The target is 6,7-dimethyl-8-ribityllumazine synthase from Herpetosiphon aurantiacus.

Target sequence: MNVIEGNLIGTGLRVAIVIARWNDFIGGNLLEGAVNTLKRHGVNDDDISVAWCPGSYEIPLVVKKIAERGQHDAIITLGAVIRGATSHYEVVVNAVSSGVTKVMHDTGIPVLLGVLTTDTIEQAIERAGTKAGNKGSECAVAAIEMANLLKQL

Starting binder, a 93-residue minibinder: GKEEKEEEIEELEEELEFYRKFKKRAKRRIKRLEKAIKKIKKKPDPGDPDAKDFYEELKMKLKNQKEFLKRAKKMYKRVLKELEEAEAELDDQ

Modelled complex:
């Protein structure tokens, strides 16, 4: 049996992070988790790029621009969309998920979805660094694995 | 057993420390927002649409930050209660 899998060695990888400013109090925790985890796995600080955009709805466009330049091995998206009093939640969530998916498939660059989509503020806090983990950190590990996996294919 | 309870206590202590830091960050950001809002009120120009829009933006950010603090305080109290119960159970063993 020939097993093909990506290791978790980040040395030499170039990683872009696209983060939404909306709910940046949560987003900041996600960013810290992602960056710290990338560095723990050997990604150089100079090879980490961070792009801020106004909200999660704008993430797919920024991801597309970064991916089309072909200068990164993986892209991580970060943000928090918390269900509110309006139907705006569904529009933003659908736009992010489908837009990010399309960019990943169109360009062949792995794009990790670290945008929290929760019903409550408590759920968002729990996913940003408690015992339920840090979604930014999880995406950083997956970004390294995917980048290394794709280099073997 | 006793070892499982000790592990639970350690995990709860870590969770408690996370919420303590989260609340502290939230309180600092609230203070900065309140100070910024107070500055705008000292030099009000009700006819300047840019000043009104910026003031309303700060008020919205303050309201949102207070909600995060409120939720974090509730979560802190819940974890503290769970920790105290776990410590009491360990003492009974």
């Amino acid at each position: 049996m020939n097993v093909i899998e990506g290791n978790l060695i980040g040395t030499g990888l170039r990683v872009a992070i696209v983060i939404a400013r909306w709910n940046d109090f949560i987003g900041g925790n996600l960013l810290e988790g992602a960056v710290n985890t990338l560095k723990r796995h050997g990604v150089n600080d100079d090879d980490i790029s961070v792009a801020w955009c106004p909200g999660s709805y704008e993430i797919p466009l920024v991801v597309k621009k970064i991916a089309e330049r072909g200068q990164h091995d993986a892209i991580i998206t970060l943000g928090a969309v918390i269900r509110g009093a309006t139907s705006h939640y569904e529009v933003v969530v659908n736009a992010v998920s489908s837009g990010v998916t399309k960019v990943m498939h169109d360009t062949g660059i792995p794009v990790l979805l670290g945008v929290l989509t929760t019903d409550t503020i408590e759920q968002a806090i729990e996913r940003a660094g408690t015992k339920a983990g840090n979604k930014g950190s999880e995406c950083a590990v997956a970004a390294i694995e995917m980048a290394n996996l794709l280099k073997q294919l | 057993g006793k070892e499982e309870k000790e592990e639970e206590i350690e995990e709860l202590e870590e969770e408690l420390e996370f919420y303590r830091k989260f609340k502290k960050r939230a309180k600092r950001r609230i203070k900065r927002l309140e100070k910024a809002i107070k500055k705008i009120k000292k030099k009000p120009d009700p006819g300047d649409p840019d000043a009104k829009d910026f003031y309303e933006e700060l008020k919205m950010k303050l309201k949102n930050q207070k909600e995060f603090l409120k939720r974090a305080k509730k979560m802190y109290k819940r974890v503290l209660k769970e920790l105290e119960e776990a410590e009491a159970e360990l003492d009974d063993q």

Every structure and effect described here came from computational prediction, and none was measured.

The first step was R29Y in the binder's first helix, and the predicted interface was plausibly less stable afterwards. R29 had formed a salt bridge with target D24, which the tyrosine only grazed, and binder E15 also stopped packing against target K131. A neutral ring cannot supply the charge that complements an aspartate, which probably explains the loss. The starting design remained the parent sequence.

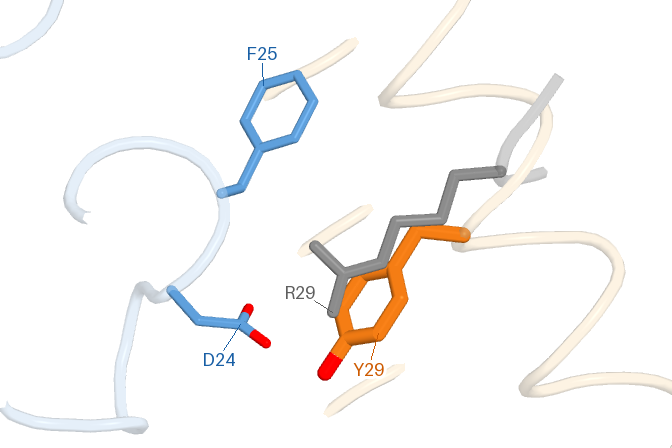
R29Y near target D24 and F25, with the old side chain in gray, the new one in orange and the target's residues in blue. The close-ups each come from a single predicted structure, whose polar contacts are dashed; the description keeps to bonds found in a majority of the models.

Incorporating M75W/R78N in the second helix was predicted to reduce affinity sharply. M75 had lain against target E122, I125 and E126, while R78 just reached E126. The variant could not be placed on the target with confidence, so there were no new contacts to inspect. A rigid tryptophan may not fit where a flexible methionine did, but the two swaps could not be separated, and both were dropped.

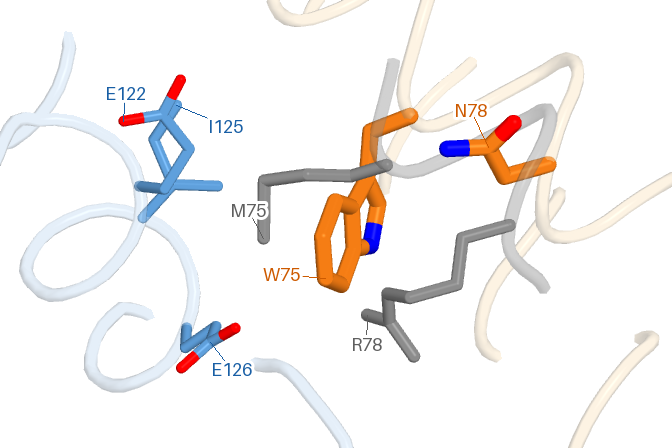
M75W/R78N beside target E122, I125 and E126.

The F22I variant showed far poorer predicted binding and was discarded. Binder F22, in the first helix, had rested on a hydrophobic patch made of target F25, I26 and I125, and with isoleucine no reliable complex emerged. Hydrophobicity alone was apparently not enough here, as a short, branched side chain lacks the reach and flat face of the ring.

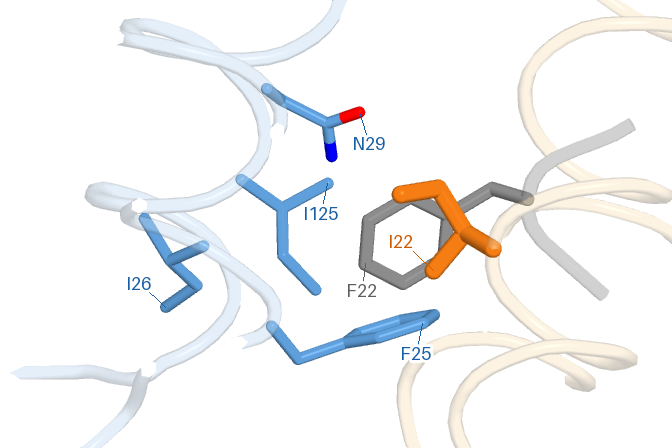
F22I with target F25, I26, N29 and I125.

Per the model, R71Q probably left recognition of the target intact. This second-helix arginine had packed against target I121 and E122 and formed a salt bridge with the latter. Glutamine kept the packing without the bridge, suggesting that the charge pair added little. With nothing gained, the parent sequence kept R71.

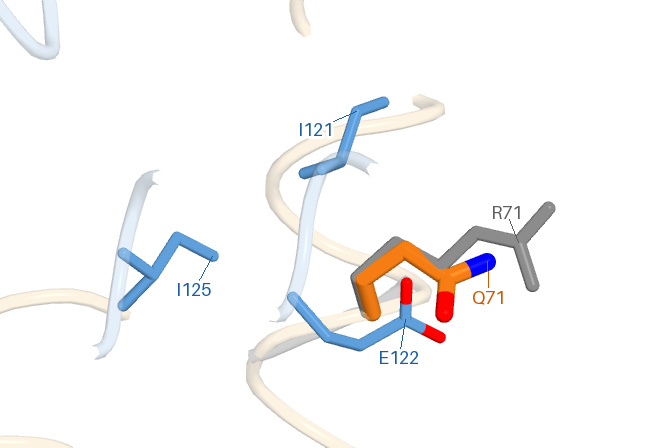
R71Q with target I121, E122 and I125.

For the E15N variant, binding was expected to be stronger than the parent sequence's. E15, in the first helix, had packed against target K131 and paired with its charge. The shorter asparagine still packed there but hydrogen-bonded to the lysine's backbone, while neighboring binder E14 picked up packing and a salt bridge with K131. Binder M75 lost touch with target I125. The gain plausibly came from holding this target loop by its main chain as well as its mobile side chain. E15N was carried forward.

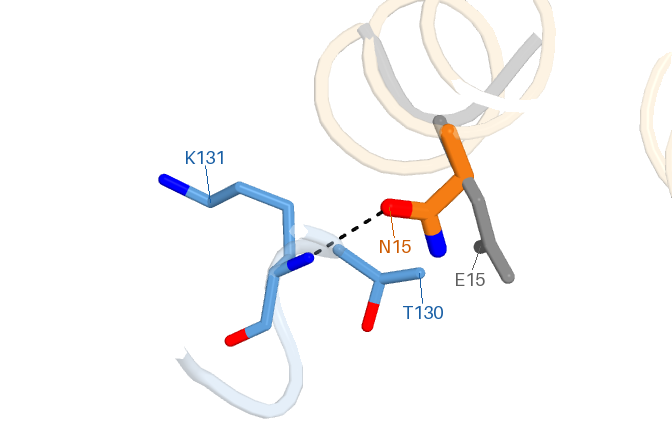
E15N beside target T130 and K131.

Next came E14T, which neither helped nor hurt computed binding. Threonine gave up the newly formed salt bridge and only brushed target K131, and binder N15 no longer packed on that lysine either. Those contacts thus looked dispensable, which points toward the backbone hydrogen bond as the useful part of the previous step. The parent sequence kept E14.

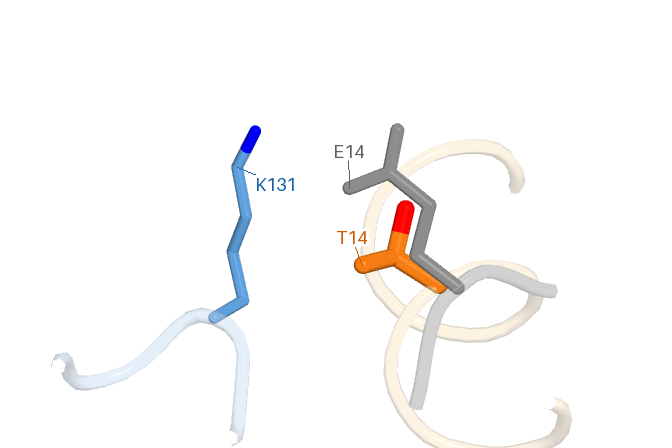
E14T next to target K131.

After Y19H/R71Q, the modelled interface was plausibly less stable, and the pair was not kept. Y19 in the first helix had covered target I125 and T130, whereas histidine hardly reached I125. Q71 retained only the packing on target I121. Elsewhere, binder E14 let go of target K131 and F18 of I125, although M75 regained I125 and R78 formed a salt bridge with E122. Since R71Q had been neutral alone, the smaller, more polar histidine was the likelier cause, though it was never tried by itself.

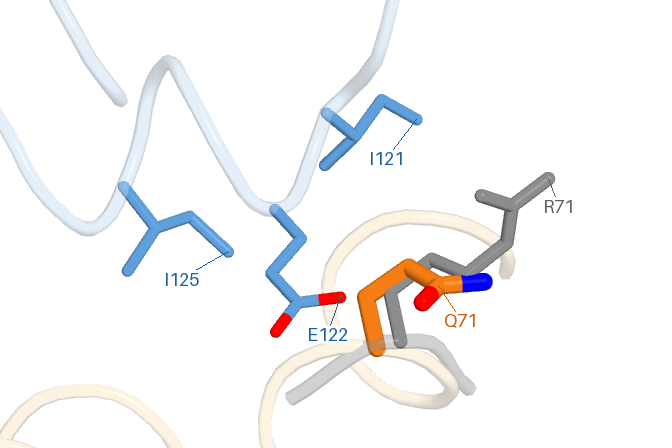
The R71Q swap of this step, with target I121, E122 and I125.

Introducing Q65S in the second helix was predicted to reduce affinity. The glutamine had leaned on target F25, and serine made no lasting contact with the target. Binder N64 gained a hydrogen bond to target N23, while E14 lost its packing on K131. Even a polar side chain can cover an aromatic ring with its methylene groups, and serine was probably too short to do so. Q65 stayed.

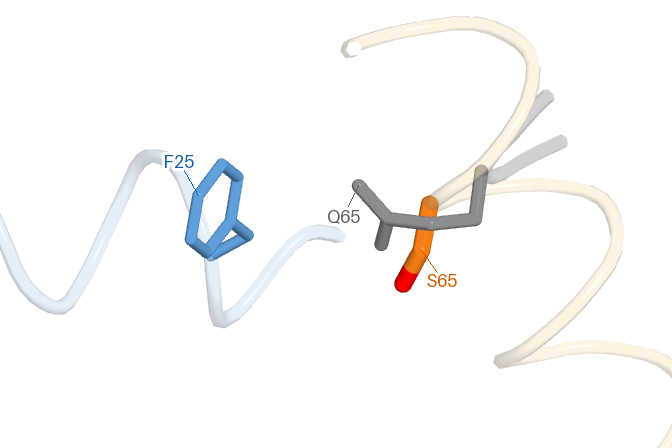
Q65S near target F25.

The E11D variant showed better binding in the prediction. E11, early in the first helix, had been packing against target K131 without a salt bridge, and aspartate kept the packing and added one. Being a methylene shorter, it may have held its carboxylate in a better place for the lysine's amino group. E11D joined E15N in the parent sequence.

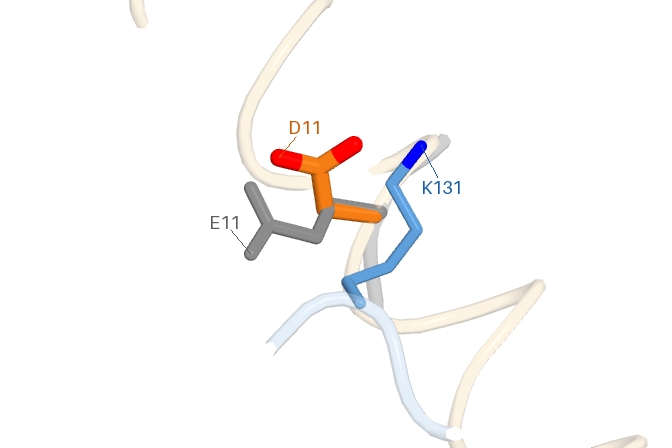
E11D next to target K131.

According to the model, R25T/F68Y probably impaired recognition of the target. Binder R25, in the first helix, had packed on target F25 and hydrogen-bonded to both its backbone and target N29. Threonine kept only the packing. In the second helix, Y68 preserved the phenylalanine's contacts with target F25, I26 and I121, and added I125 and a hydrogen bond to N23, while binder E67 came off I121. Losing the arginine's hydrogen bonds may have outweighed those additions, but the tyrosine could also have contributed. Neither swap was retained.

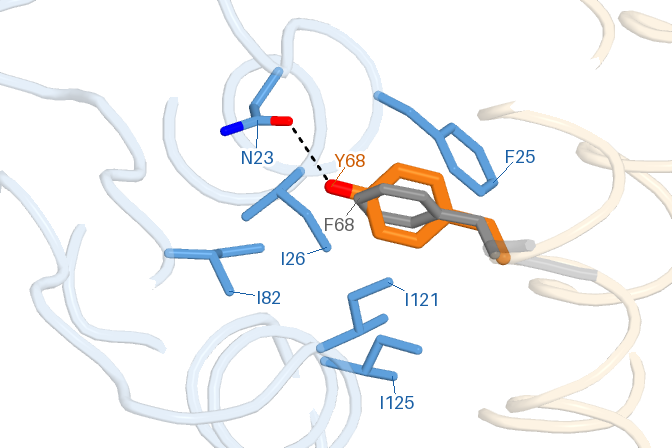
The F68Y swap of this step, among target N23, F25, I26, I121 and I125.

With E14A/F22Y, expected binding was weaker than the parent sequence's, so this pair was dropped too. Alanine lost the packing and salt bridge with target K131, while Y22 touched target F25, I26 and I125 just as phenylalanine had. Binder M75 gained contact with target I125, and R29 lost the packing it had by then made on F25. The contacts did not settle the cause. Given that E14T had been tolerated, one possibility is that a hydroxyl was unwelcome on the hydrophobic patch.

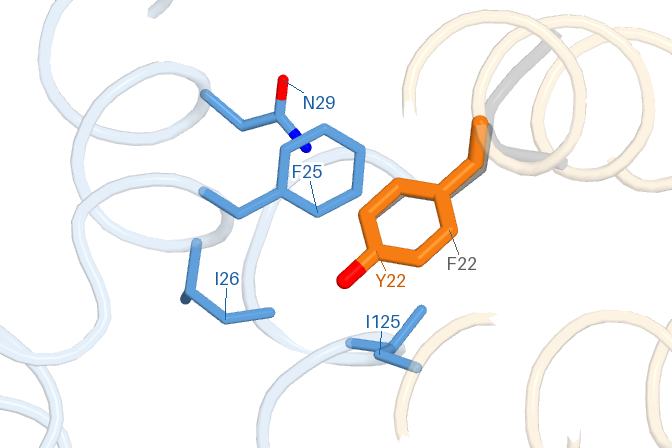
The F22Y swap of this step, with target F25, I26, N29 and I125.

K21R in the first helix neither helped nor hurt predicted binding. Neither lysine nor arginine made a persistent contact with the target, so trading one long, positive side chain for another had little to act on. The parent sequence was unchanged.

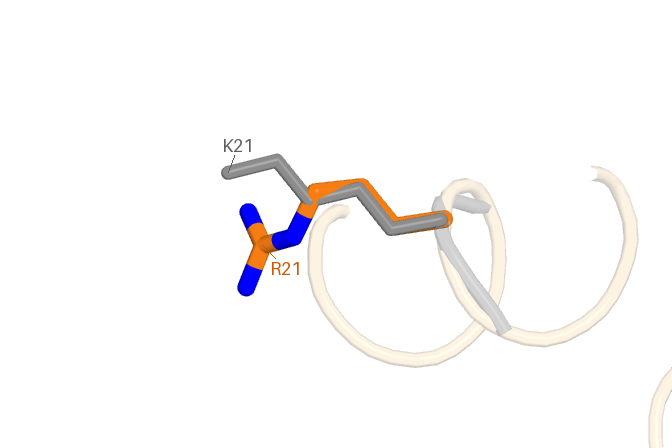
K21R, with no target residue near enough to be drawn.

The predicted interface after R25G was plausibly less stable. Glycine lost the hydrogen bonds to target N29 and the F25 backbone and made only glancing contact with F25. It also tends to loosen a helix. Together with the earlier threonine variant, this suggested that the position benefits from a long side chain able to donate hydrogen bonds, and R25 was kept.

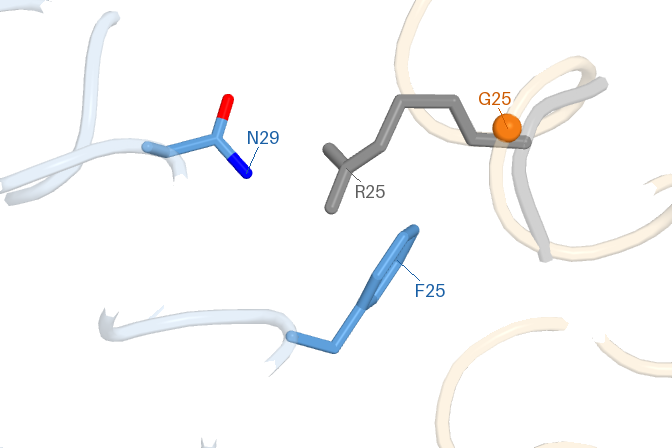
R25G with target F25 and N29.

Incorporating M60A in the second helix was not expected to alter affinity. In this parent sequence the methionine only skimmed target W22, and alanine had no stable contact at all. So marginal a contact apparently contributed little. The swap was not adopted.

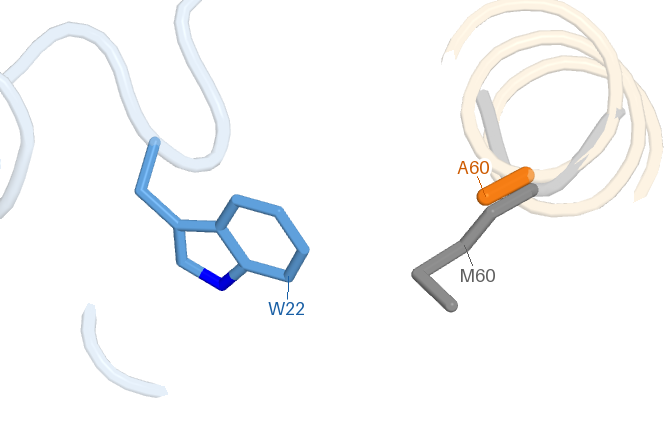
M60A near target W22.

The A26P variant showed much poorer computed binding and was set aside. Binder A26 had sat against target F25, and the proline variant gave no trustworthy bound structure. Proline lacks the amide hydrogen a helix needs, so it probably distorted the first helix in the stretch carrying F22, R25 and R29.

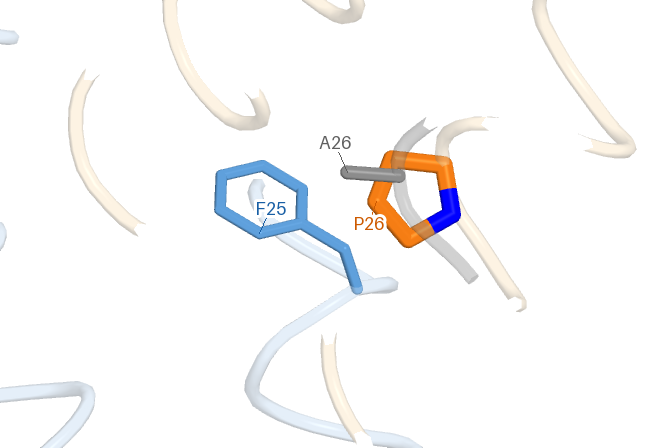
A26P beside target F25.

In the model, F18T probably impaired recognition of the target severely. Binder F18, in the first helix, had spread across target I125 and the loop residues A128, G129 and T130. With threonine, no convincing complex was found. Small loop residues leave their backbone accessible to a broad ring, and a short polar side chain presumably could not cover that surface. F18 stayed.

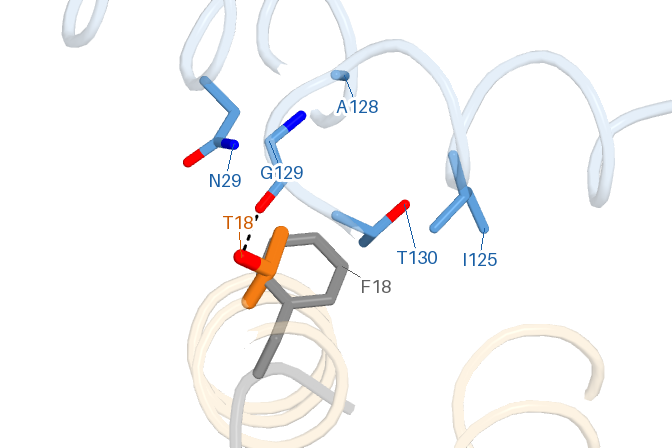
F18T with target I125, A128, G129 and T130.

For the E14D variant, predicted binding was on par with the parent sequence's. Aspartate reproduced both the packing and the salt bridge with target K131. Shortening the acid had helped at binder position 11, where it created a bridge, but here it added nothing new, and E14 remained.

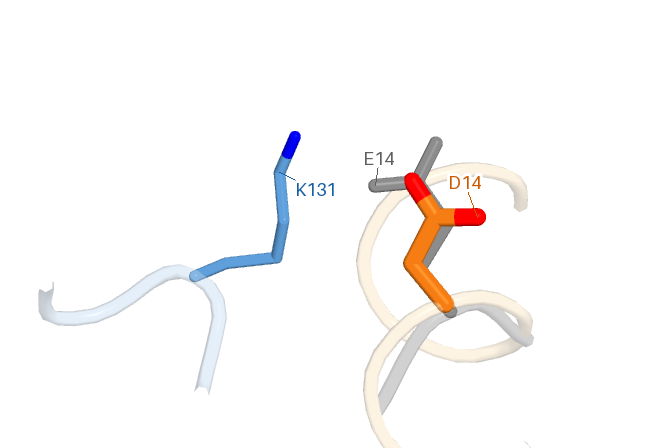
E14D next to target K131.

The second-helix pair E56K/F68I helped binding in the prediction and was carried forward. Position 56 had no regular contact with the target as either glutamate or lysine. F68 had touched target F25, I26 and I121, whereas isoleucine touched only F25. Binder F22 also lost target I26, and E67 lost I121. These thinner contacts did not explain the gain. A smaller side chain may have let the helices settle better, or the charge reversal may have acted at a distance, but neither swap was tested alone.

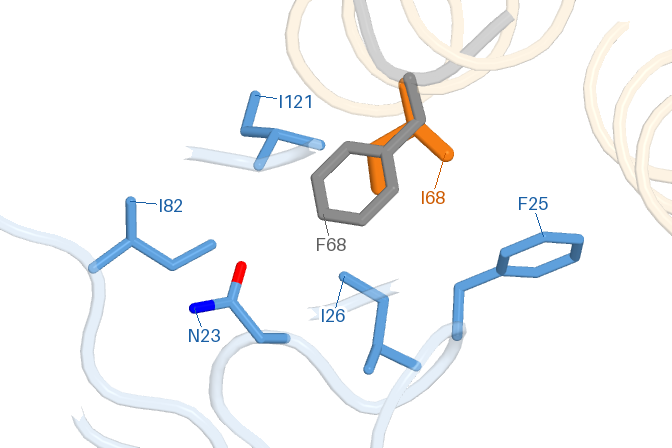
The F68I swap of this step, among target N23, F25, I26, I82 and I121.

The best design overall was therefore E11D/E15N/E56K/F68I, with a confidently modelled interface and much better predicted binding than the start.

Final sequence: GKEEKEEEIEDLEENLEFYRKFKKRAKRRIKRLEKAIKKIKKKPDPGDPDAKDFYKELKMKLKNQKEILKRAKKMYKRVLKELEEAEAELDDQ

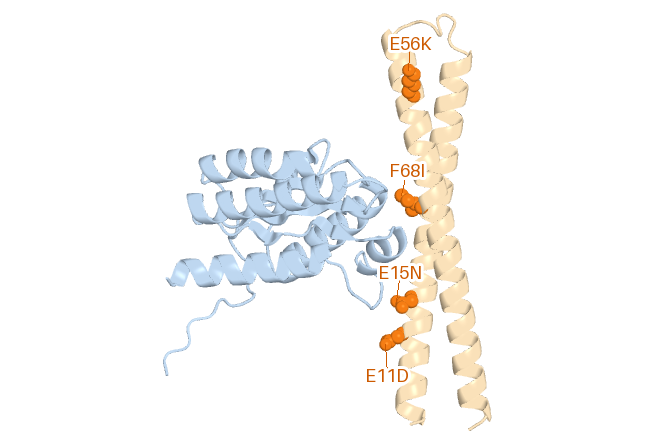
The final complex, with the target in pale blue, the binder in pale orange and the side chains that differ from the start as orange spheres.

For this target, the predictions favored a binder whose first helix covers the hydrophobic surface around target F25 and I125 and the adjoining loop. That meant phenylalanines at binder positions 18 and 22, probably tyrosine at 19, and a helix-friendly residue such as alanine at 26. Arginines suited positions 25 and 29, the former hydrogen-bonding to target N29 and the F25 backbone, the latter pairing with target D24. At target K131, the preferred arrangement was a binder asparagine at 15 bonding to the backbone and an aspartate at 11 meeting the charge.

On the binder's second helix, the predictions favored a side chain at 65 long enough to reach target F25. Isoleucine at 68 did well, at least alongside K56, and methionine remained the safer choice at 75. Binder positions 14, 21, 60 and 71 tolerated the single swaps tried. The changes to avoid were shrinking the first helix's aromatic residues, putting proline into that helix, removing the arginines at 25 or 29, and combining tryptophan at 75 with asparagine at 78. Extra contacts alone were no guarantee of better predicted binding.